# A helical minibinder against a bacterial DUF433 protein

The surface that this minibinder covered on its target, a bacterial DUF433 domain-containing protein, had two main regions. The binder's first helix lay across a patchwork of serines, aromatic rings and charges. Its second and third helices met a hydrophobic stretch near the target's C-terminus, bordered by basic side chains.

Target sequence: MLVLTPKSYVEYRNDAYWVEGTRISLDSIVYTFRQGLSPESIVQSFPLLTLEQVYGAIAFYLANCTEIDAYLAAEEAAFDSMPQPLQASDPDLHNKLVAAKVARQQL

Starting binder sequence: SKHIKISIPELKQVLKRDLIYRSKEIVKEAKNFEEYEDRMIKVALELLEKAKEIFGKETADKVEDSAFDVLLKLLVYNKKIMEQ

The two are predicted to dock like this:
Amino acid sequence: MLVLTPKSYVEYRNDAYWVEGTRISLDSIVYTFRQGLSPESIVQSFPLLTLEQVYGAIAFYLANCTEIDAYLAAEEAAFDSMPQPLQASDPDLHNKLVAAKVARQQL
Amino acid sequence: SKHIKISIPELKQVLKRDLIYRSKEIVKEAKNFEEYEDRMIKVALELLEKAKEIFGKETADKVEDSAFDVLLKLLVYNKKIMEQ
Repeated sequence: MLVLTPKSYVEYRNDAYWVEGTRISLDSIVYTFRQGLSPESIVQSFPLLTLEQVYGAIAFYLANCTEIDAYLAAEEAAFDSMPQPLQASDPDLHNKLVAAKVARQQL
Repeated sequence: SKHIKISIPELKQVLKRDLIYRSKEIVKEAKNFEEYEDRMIKVALELLEKAKEIFGKETADKVEDSAFDVLLKLLVYNKKIMEQ
């Protein structure tokens, strides 16, 4: 008897949710979906993903939306709670980033 | 020309999420803050280069400051943690 194996579209790895087997976060798909973009429009922004992967991620989100919304809100709150950097607090770090930005712009 | 279209707010959010999650990985791998810092700067530059290739130079340039603002916040935060 031949039975098709169920397919997983989302994995939990390194304290985050990802599109299975990729480095594309579930967050990125959910964010664009919440803005009202169709899966067909979403996949255009993620050229390494298939339409199947986008639909699979959206289905996972819709099946778990309360839990995923709470996870996303907690991630946002954690980032927002980080201290706002002051220019004077670490001038060497600030200067290093300015130099990196300038170097990119000169290409 | 024929780059893929994305809104600026959408791209800013994608880059922010990518930086945050790469930070979580690199914090676990890096031996010290200096290695973490160097790797994260490289990540930010690679993400902006990818954005340029996919979405075009003008689009990538419009989100550059936002990406570096996120990077700086992550660097300051993790410096405190790693150097406690």

All structures and binding effects here were model predictions, and experiments might show otherwise. Each round made one substitution in the baseline, the best binder up to that point, and only improvements were carried forward.

## Round 1

Tyrosine was put in place of Glu37, a second-helix residue that touched target Leu93 and formed a salt bridge with Lys96. The variant was predicted to bind about as well as the baseline. The ring lay against both residues, perhaps making up for the lost charge pair.

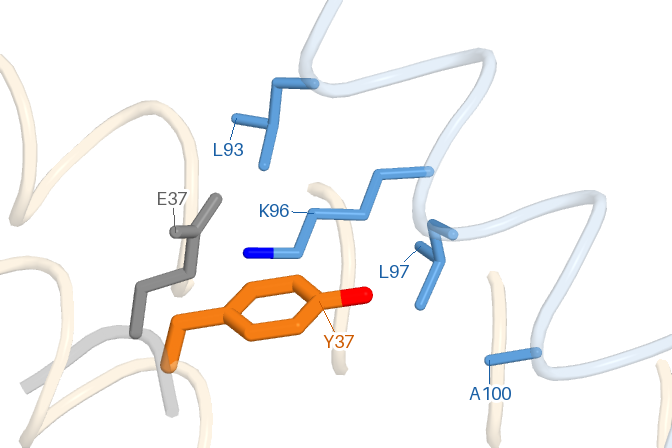
Tyrosine (orange) in place of Glu37 (gray), with target Leu93 and Lys96 (blue). In every panel, a dashed line is a polar contact in that particular model; the text follows the consensus of the predictions, so the two can differ.

## Round 2

Glutamate took the place of Phe68, which rested on target Ala100 and Lys101 from the third helix. The computed affinity was compromised. Glutamate touched target Leu97 and paired with Lys101, but binder Leu48 and Asp61 lost hold of target Arg104. The new charge was probably poor compensation for the ring's nonpolar surface.

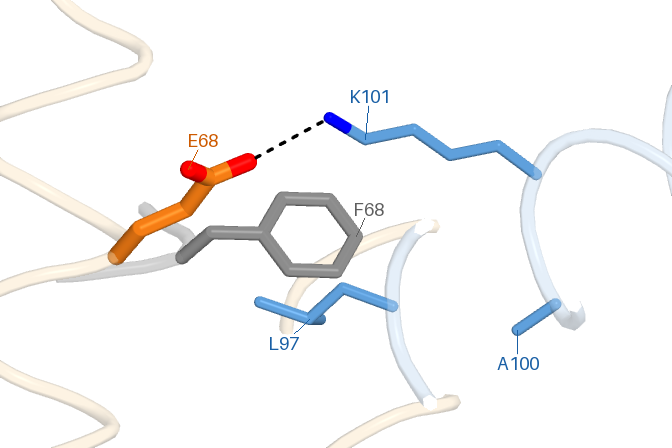
Glutamate in place of Phe68, with target Leu97, Ala100 and Lys101.

## Round 3

Valine was tried in place of Arg17, a first-helix residue salt-bridged to target Asp27. The substitution improved predicted binding and entered the baseline. Valine stayed against Asp27 and also met target Tyr31, suggesting that compact nonpolar contact suited this site better than a flexible ion pair.

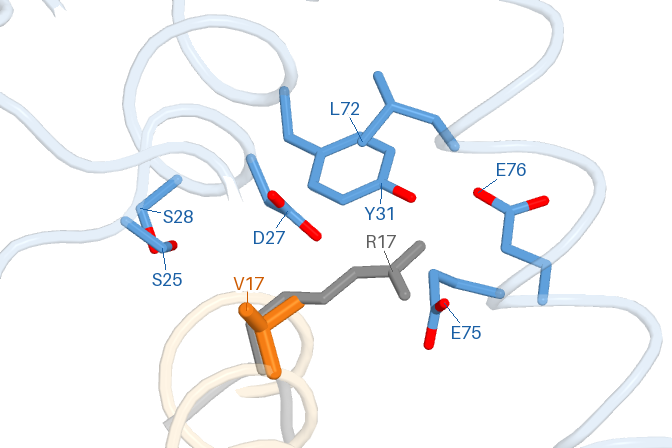
Valine in place of Arg17, with target Asp27, Ser28 and Tyr31.

## Round 4

Asparagine stood in place of Asp38, which paired with target Lys96 from the second helix. The variant was expected to associate about as readily as the baseline. A hydrogen bond to the same lysine replaced the salt bridge, so the charge seemed dispensable.

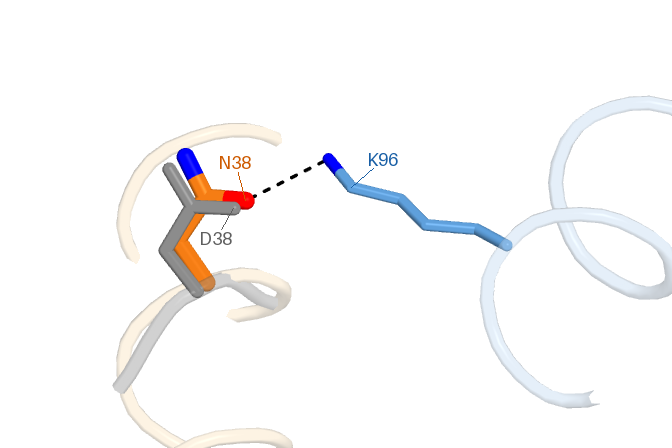
Asparagine in place of Asp38, with target Lys96.

## Round 5

Leucine was put in place of Tyr77, which leaned on target Met82 from the third helix. This variant was predicted to bind far worse. Leucine still reached Met82, but binder Leu74 no longer did. The broad ring may have organized this hydrophobic patch in a way that new polar contacts on the first helix could not replace.

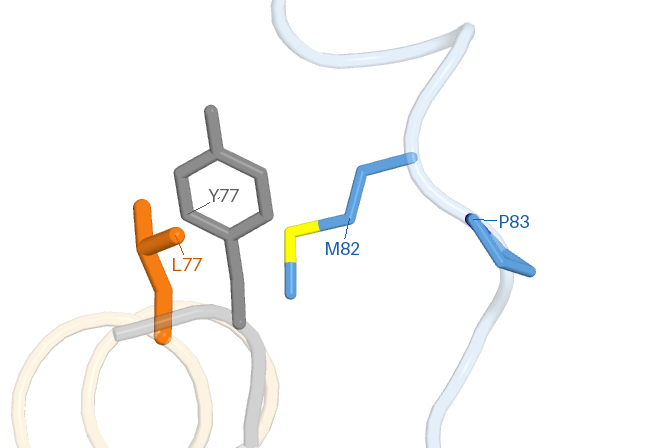
Leucine in place of Tyr77, with target Met82 and Pro83.

## Round 6

Alanine took the place of Tyr21 in the first helix. The tyrosine touched target Ala16, Trp18 and Ser25 and hydrogen-bonded to Asp27 and Tyr71. The computed affinity improved, and alanine was kept.

Alanine itself touched only target Trp18, but binder Val17 now reached target Ser28, and binder Asp18 hydrogen-bonded to target Ser25 and Ser28. Removing a bulky side chain, however well connected, probably let its neighbors settle closer.

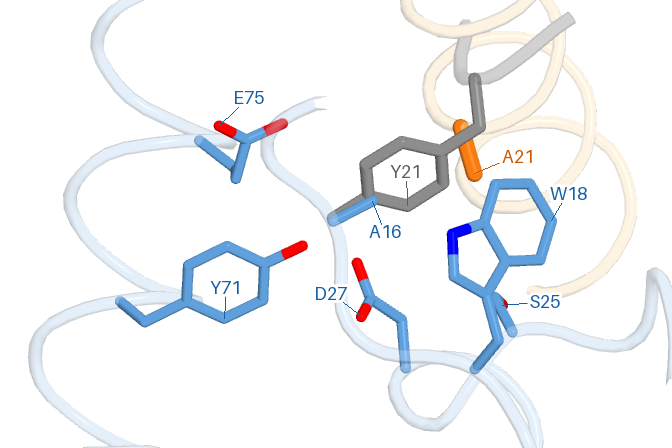
Alanine in place of Tyr21, with target Ala16, Trp18, Ser25 and Tyr71.

## Round 7

Tyrosine was tried in place of Lys79, the third helix's salt-bridge partner for target Asp90. The substitution weakened modelled binding. Tyrosine found no lasting contact with the target, so the charge pair was apparently given up for nothing.

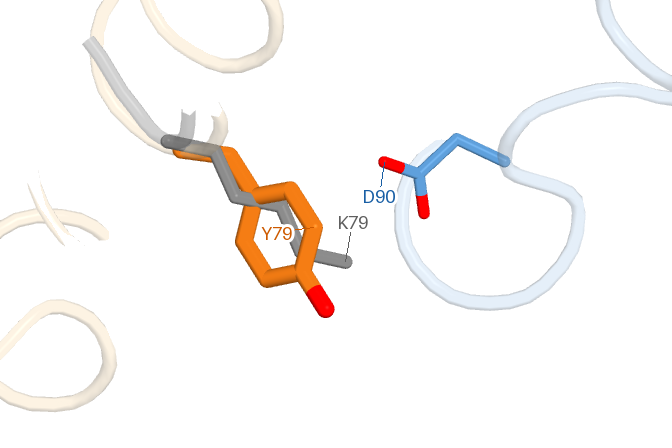
Tyrosine in place of Lys79, with target Asp90.

## Round 8

Tyrosine stood in place of Val14, which met target Phe46 from the first helix. The variant was expected to associate less readily than the baseline. Tyrosine met the same ring, and the contacts did not explain the decline.

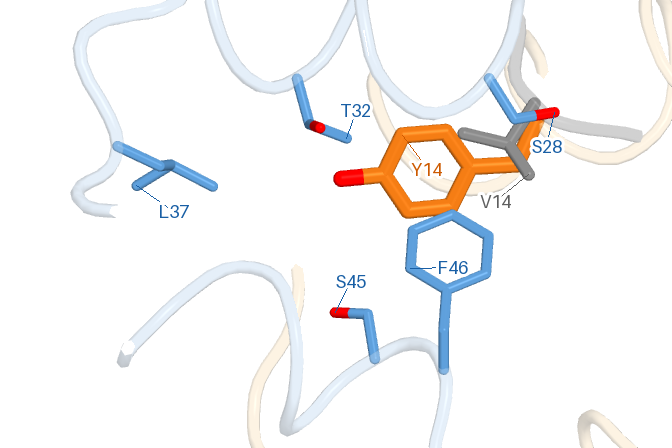
Tyrosine in place of Val14, with target Ser28, Thr32 and Phe46.

## Round 9

Leucine was put in place of Lys28, a first-helix residue that touched target Asn14 and paired with Asp15. This variant was predicted to bind worse. Leucine kept the Asn14 contact, though binder Glu25 lost its own. The missing salt bridge was the likely cost.

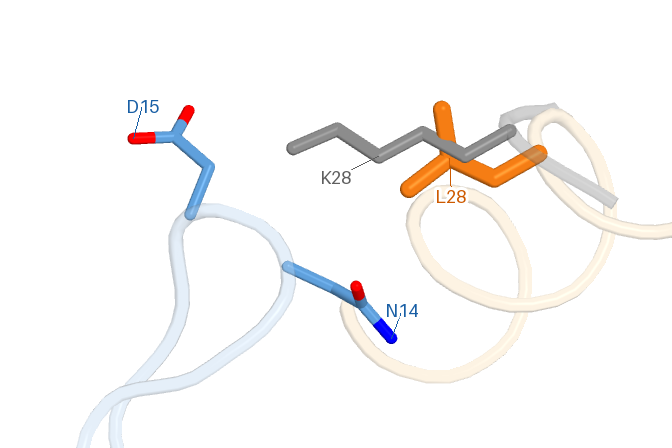
Leucine in place of Lys28, with target Asn14 and Asp15.

## Round 10

Glutamate took the place of Asp18, which hydrogen-bonded to target Ser25 and Ser28 from the first helix. The computed affinity rose, and glutamate joined the baseline. It kept both bonds and added one to the backbone of Ser25, presumably because the extra methylene carried the carboxylate within reach.

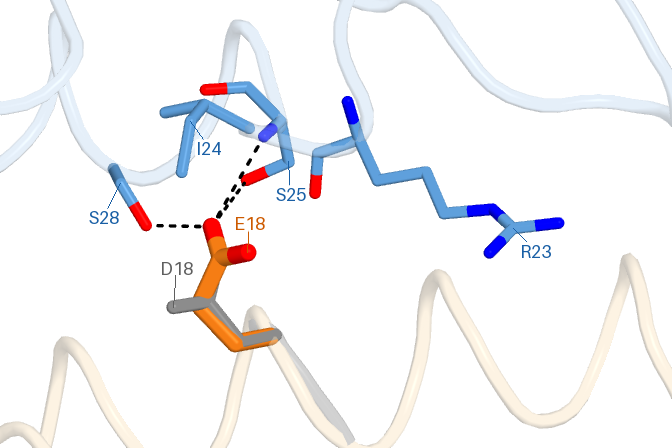
Glutamate in place of Asp18, with target Ser25 and Ser28.

## Round 11

Phenylalanine was tried in place of Gln13, a first-helix neighbor of target Tyr31. The substitution weakened predicted binding. Phenylalanine also lay against Tyr31, but binder Val17 lost its contact there, hinting that the new ring disturbed the existing fit.

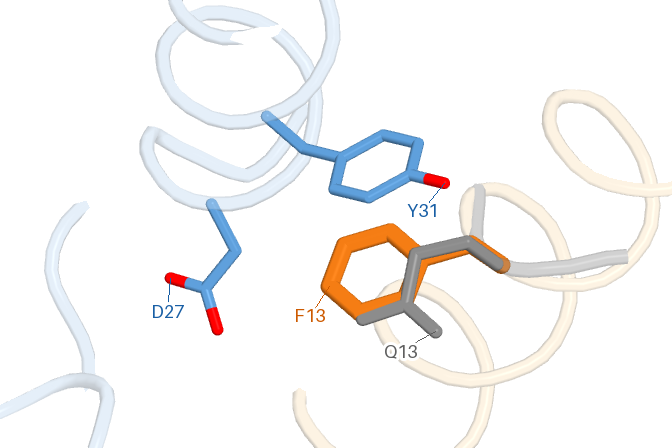
Phenylalanine in place of Gln13, with target Asp27 and Tyr31.

## Round 12

Tyrosine stood in place of Glu18, the hydrogen-bond partner of target Ser25 and Ser28. The variant was expected to associate far less readily. Tyrosine only grazed target Arg23 and Ser28 and made none of those bonds, suggesting that the serines needed a well-placed acceptor such as a carboxylate.

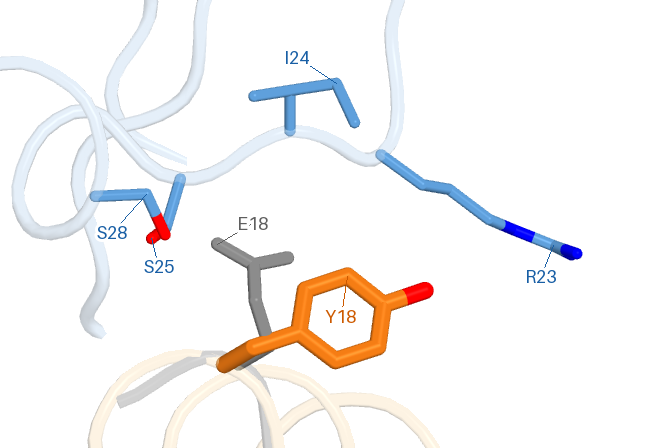
Tyrosine in place of Glu18, with target Arg23, Ser25 and Ser28.

## Round 13

Tyrosine was put in place of Glu25, a first-helix residue that bridged target Arg13 and Arg23 and touched Asn14 and Trp18. This variant was predicted to bind far worse. The ring merely brushed Arg13 and Asn14, and losing both salt bridges probably explained much of the fall.

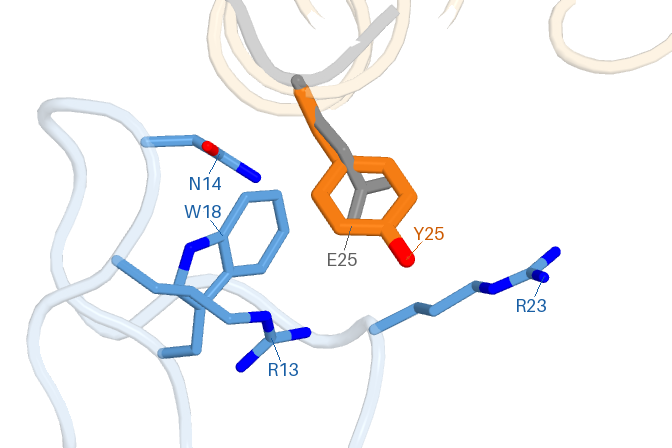
Tyrosine in place of Glu25, with target Arg13, Asn14 and Arg23.

## Round 14

Leucine took the place of Ala21, whose only target contact was Trp18. The computed affinity was severely compromised. Leucine reached target Ala16 as well, but binder Glu18 lost its bond to the target's Ser25 backbone, and binder Val17 left target Ser28. Like the original tyrosine, leucine seemed to prop the helix away from the serines.

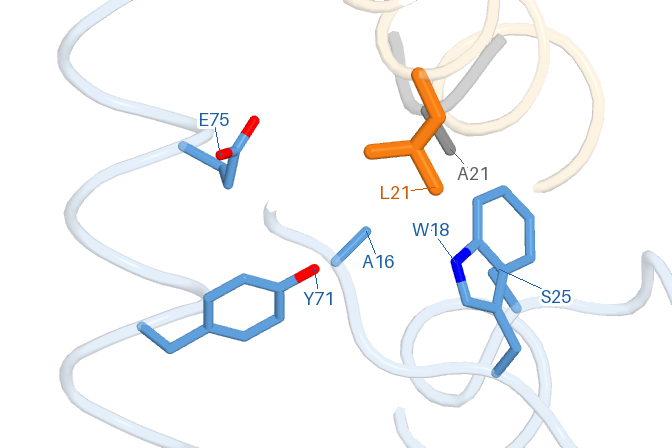
Leucine in place of Ala21, with target Ala16, Trp18 and Ser25.

## Round 15

Tryptophan was tried in place of Glu25, the partner of target Arg13 and Arg23. The substitution weakened modelled binding. The indole lay against target Arg13, Asn14 and Trp18. This fuller contact may have softened the loss relative to tyrosine, without replacing the salt bridges.

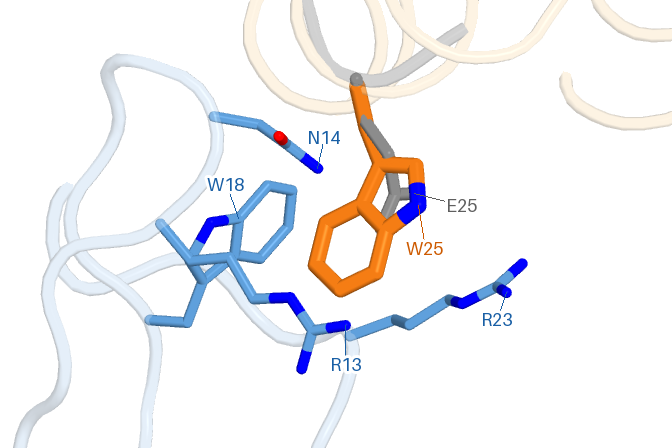
Tryptophan in place of Glu25, with target Arg13, Trp18 and Arg23.

## Round 16

Valine stood in place of Ile20, which touched target Glu75 and Phe79 from the first helix. The variant was expected to associate about as readily as the baseline. Valine retained only Phe79, probably the more useful partner for a nonpolar side chain.

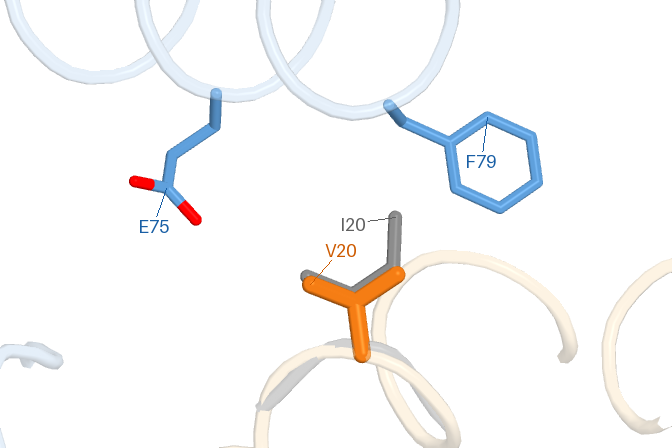
Valine in place of Ile20, with target Glu75 and Phe79.

## Round 17

Valine was put in place of Leu74, a third-helix residue lying against target Phe79 and Met82. This variant was predicted to bind about equally well. Both contacts survived, so the shorter side chain appeared sufficient.

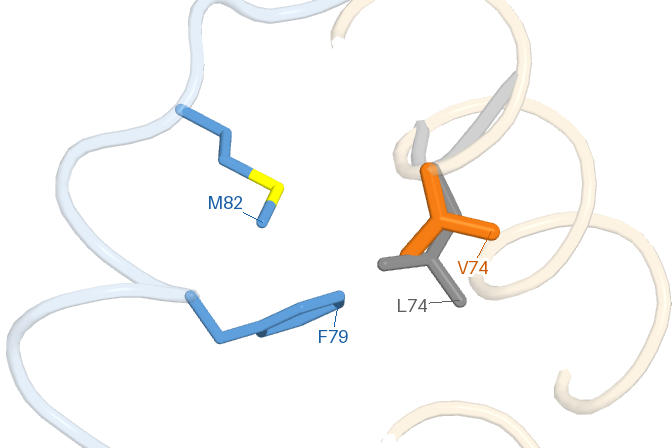
Valine in place of Leu74, with target Phe79 and Met82.

## Round 18

Tryptophan took the place of Lys24, a first-helix residue that paired with target Glu75 and hydrogen-bonded to the backbone of Asp15. The computed affinity fell sharply. Tryptophan made only a hydrogen bond to Glu75, and binder Glu10, Val14 and Val17 each lost a contact. Lost charge and added bulk probably both contributed.

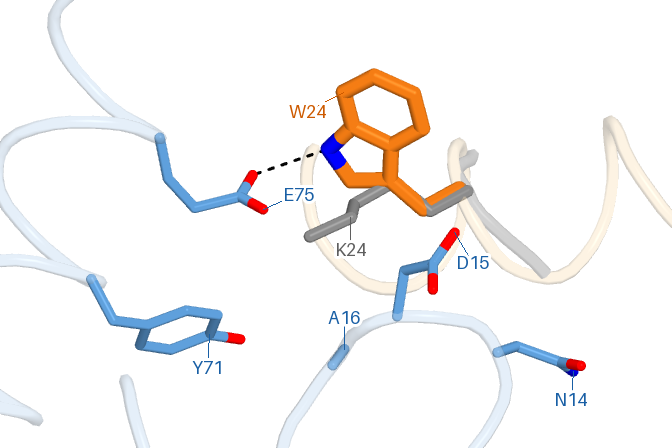
Tryptophan in place of Lys24, with target Asp15 and Glu75.

## The final design

The best design came from round 10 and carried valine in place of Arg17, glutamate in place of Asp18 and alanine in place of Tyr21. It was predicted to bind far better than the start, with a confidently modelled interface.

Final binder sequence: SKHIKISIPELKQVLKVELIARSKEIVKEAKNFEEYEDRMIKVALELLEKAKEIFGKETADKVEDSAFDVLLKLLVYNKKIMEQ

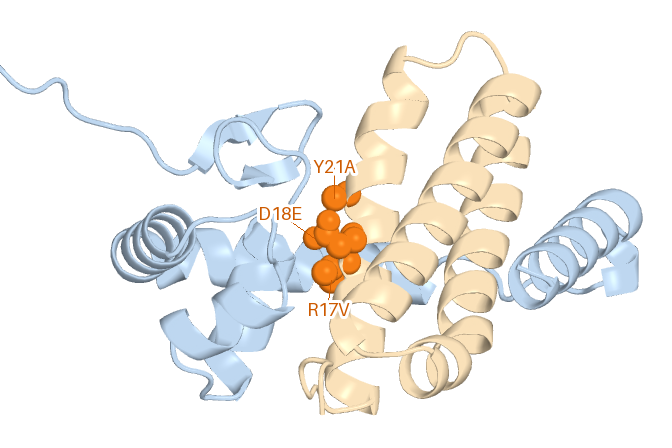
The final complex, with the target pale blue, the binder pale orange and its substituted Val17, Glu18 and Ala21 side chains as orange spheres.

## What the target favored

On the binder's first helix, the predictions favored compact residues around a well-placed acid: valine at 17 against target Tyr31, alanine at 21 against target Trp18, and glutamate at 18 bonded to target Ser25 and Ser28. They also favored matched charges, with binder Glu25 facing target Arg13 and Arg23, and binder lysines at 24, 28 and 79 facing target Glu75, Asp15 and Asp90, respectively. On the third helix, they preferred aromatic rings at 68, beside target Ala100 and Lys101, and at 77, beside target Met82.

Binder positions 20 and 74 tolerated valine, and 37 and 38 each tolerated a neutral residue. The predictions argued against larger side chains at 21, aromatic rings at 13, 14, 18, 24, 25 or 79, leucine at 28 or 77, and an acid at 68.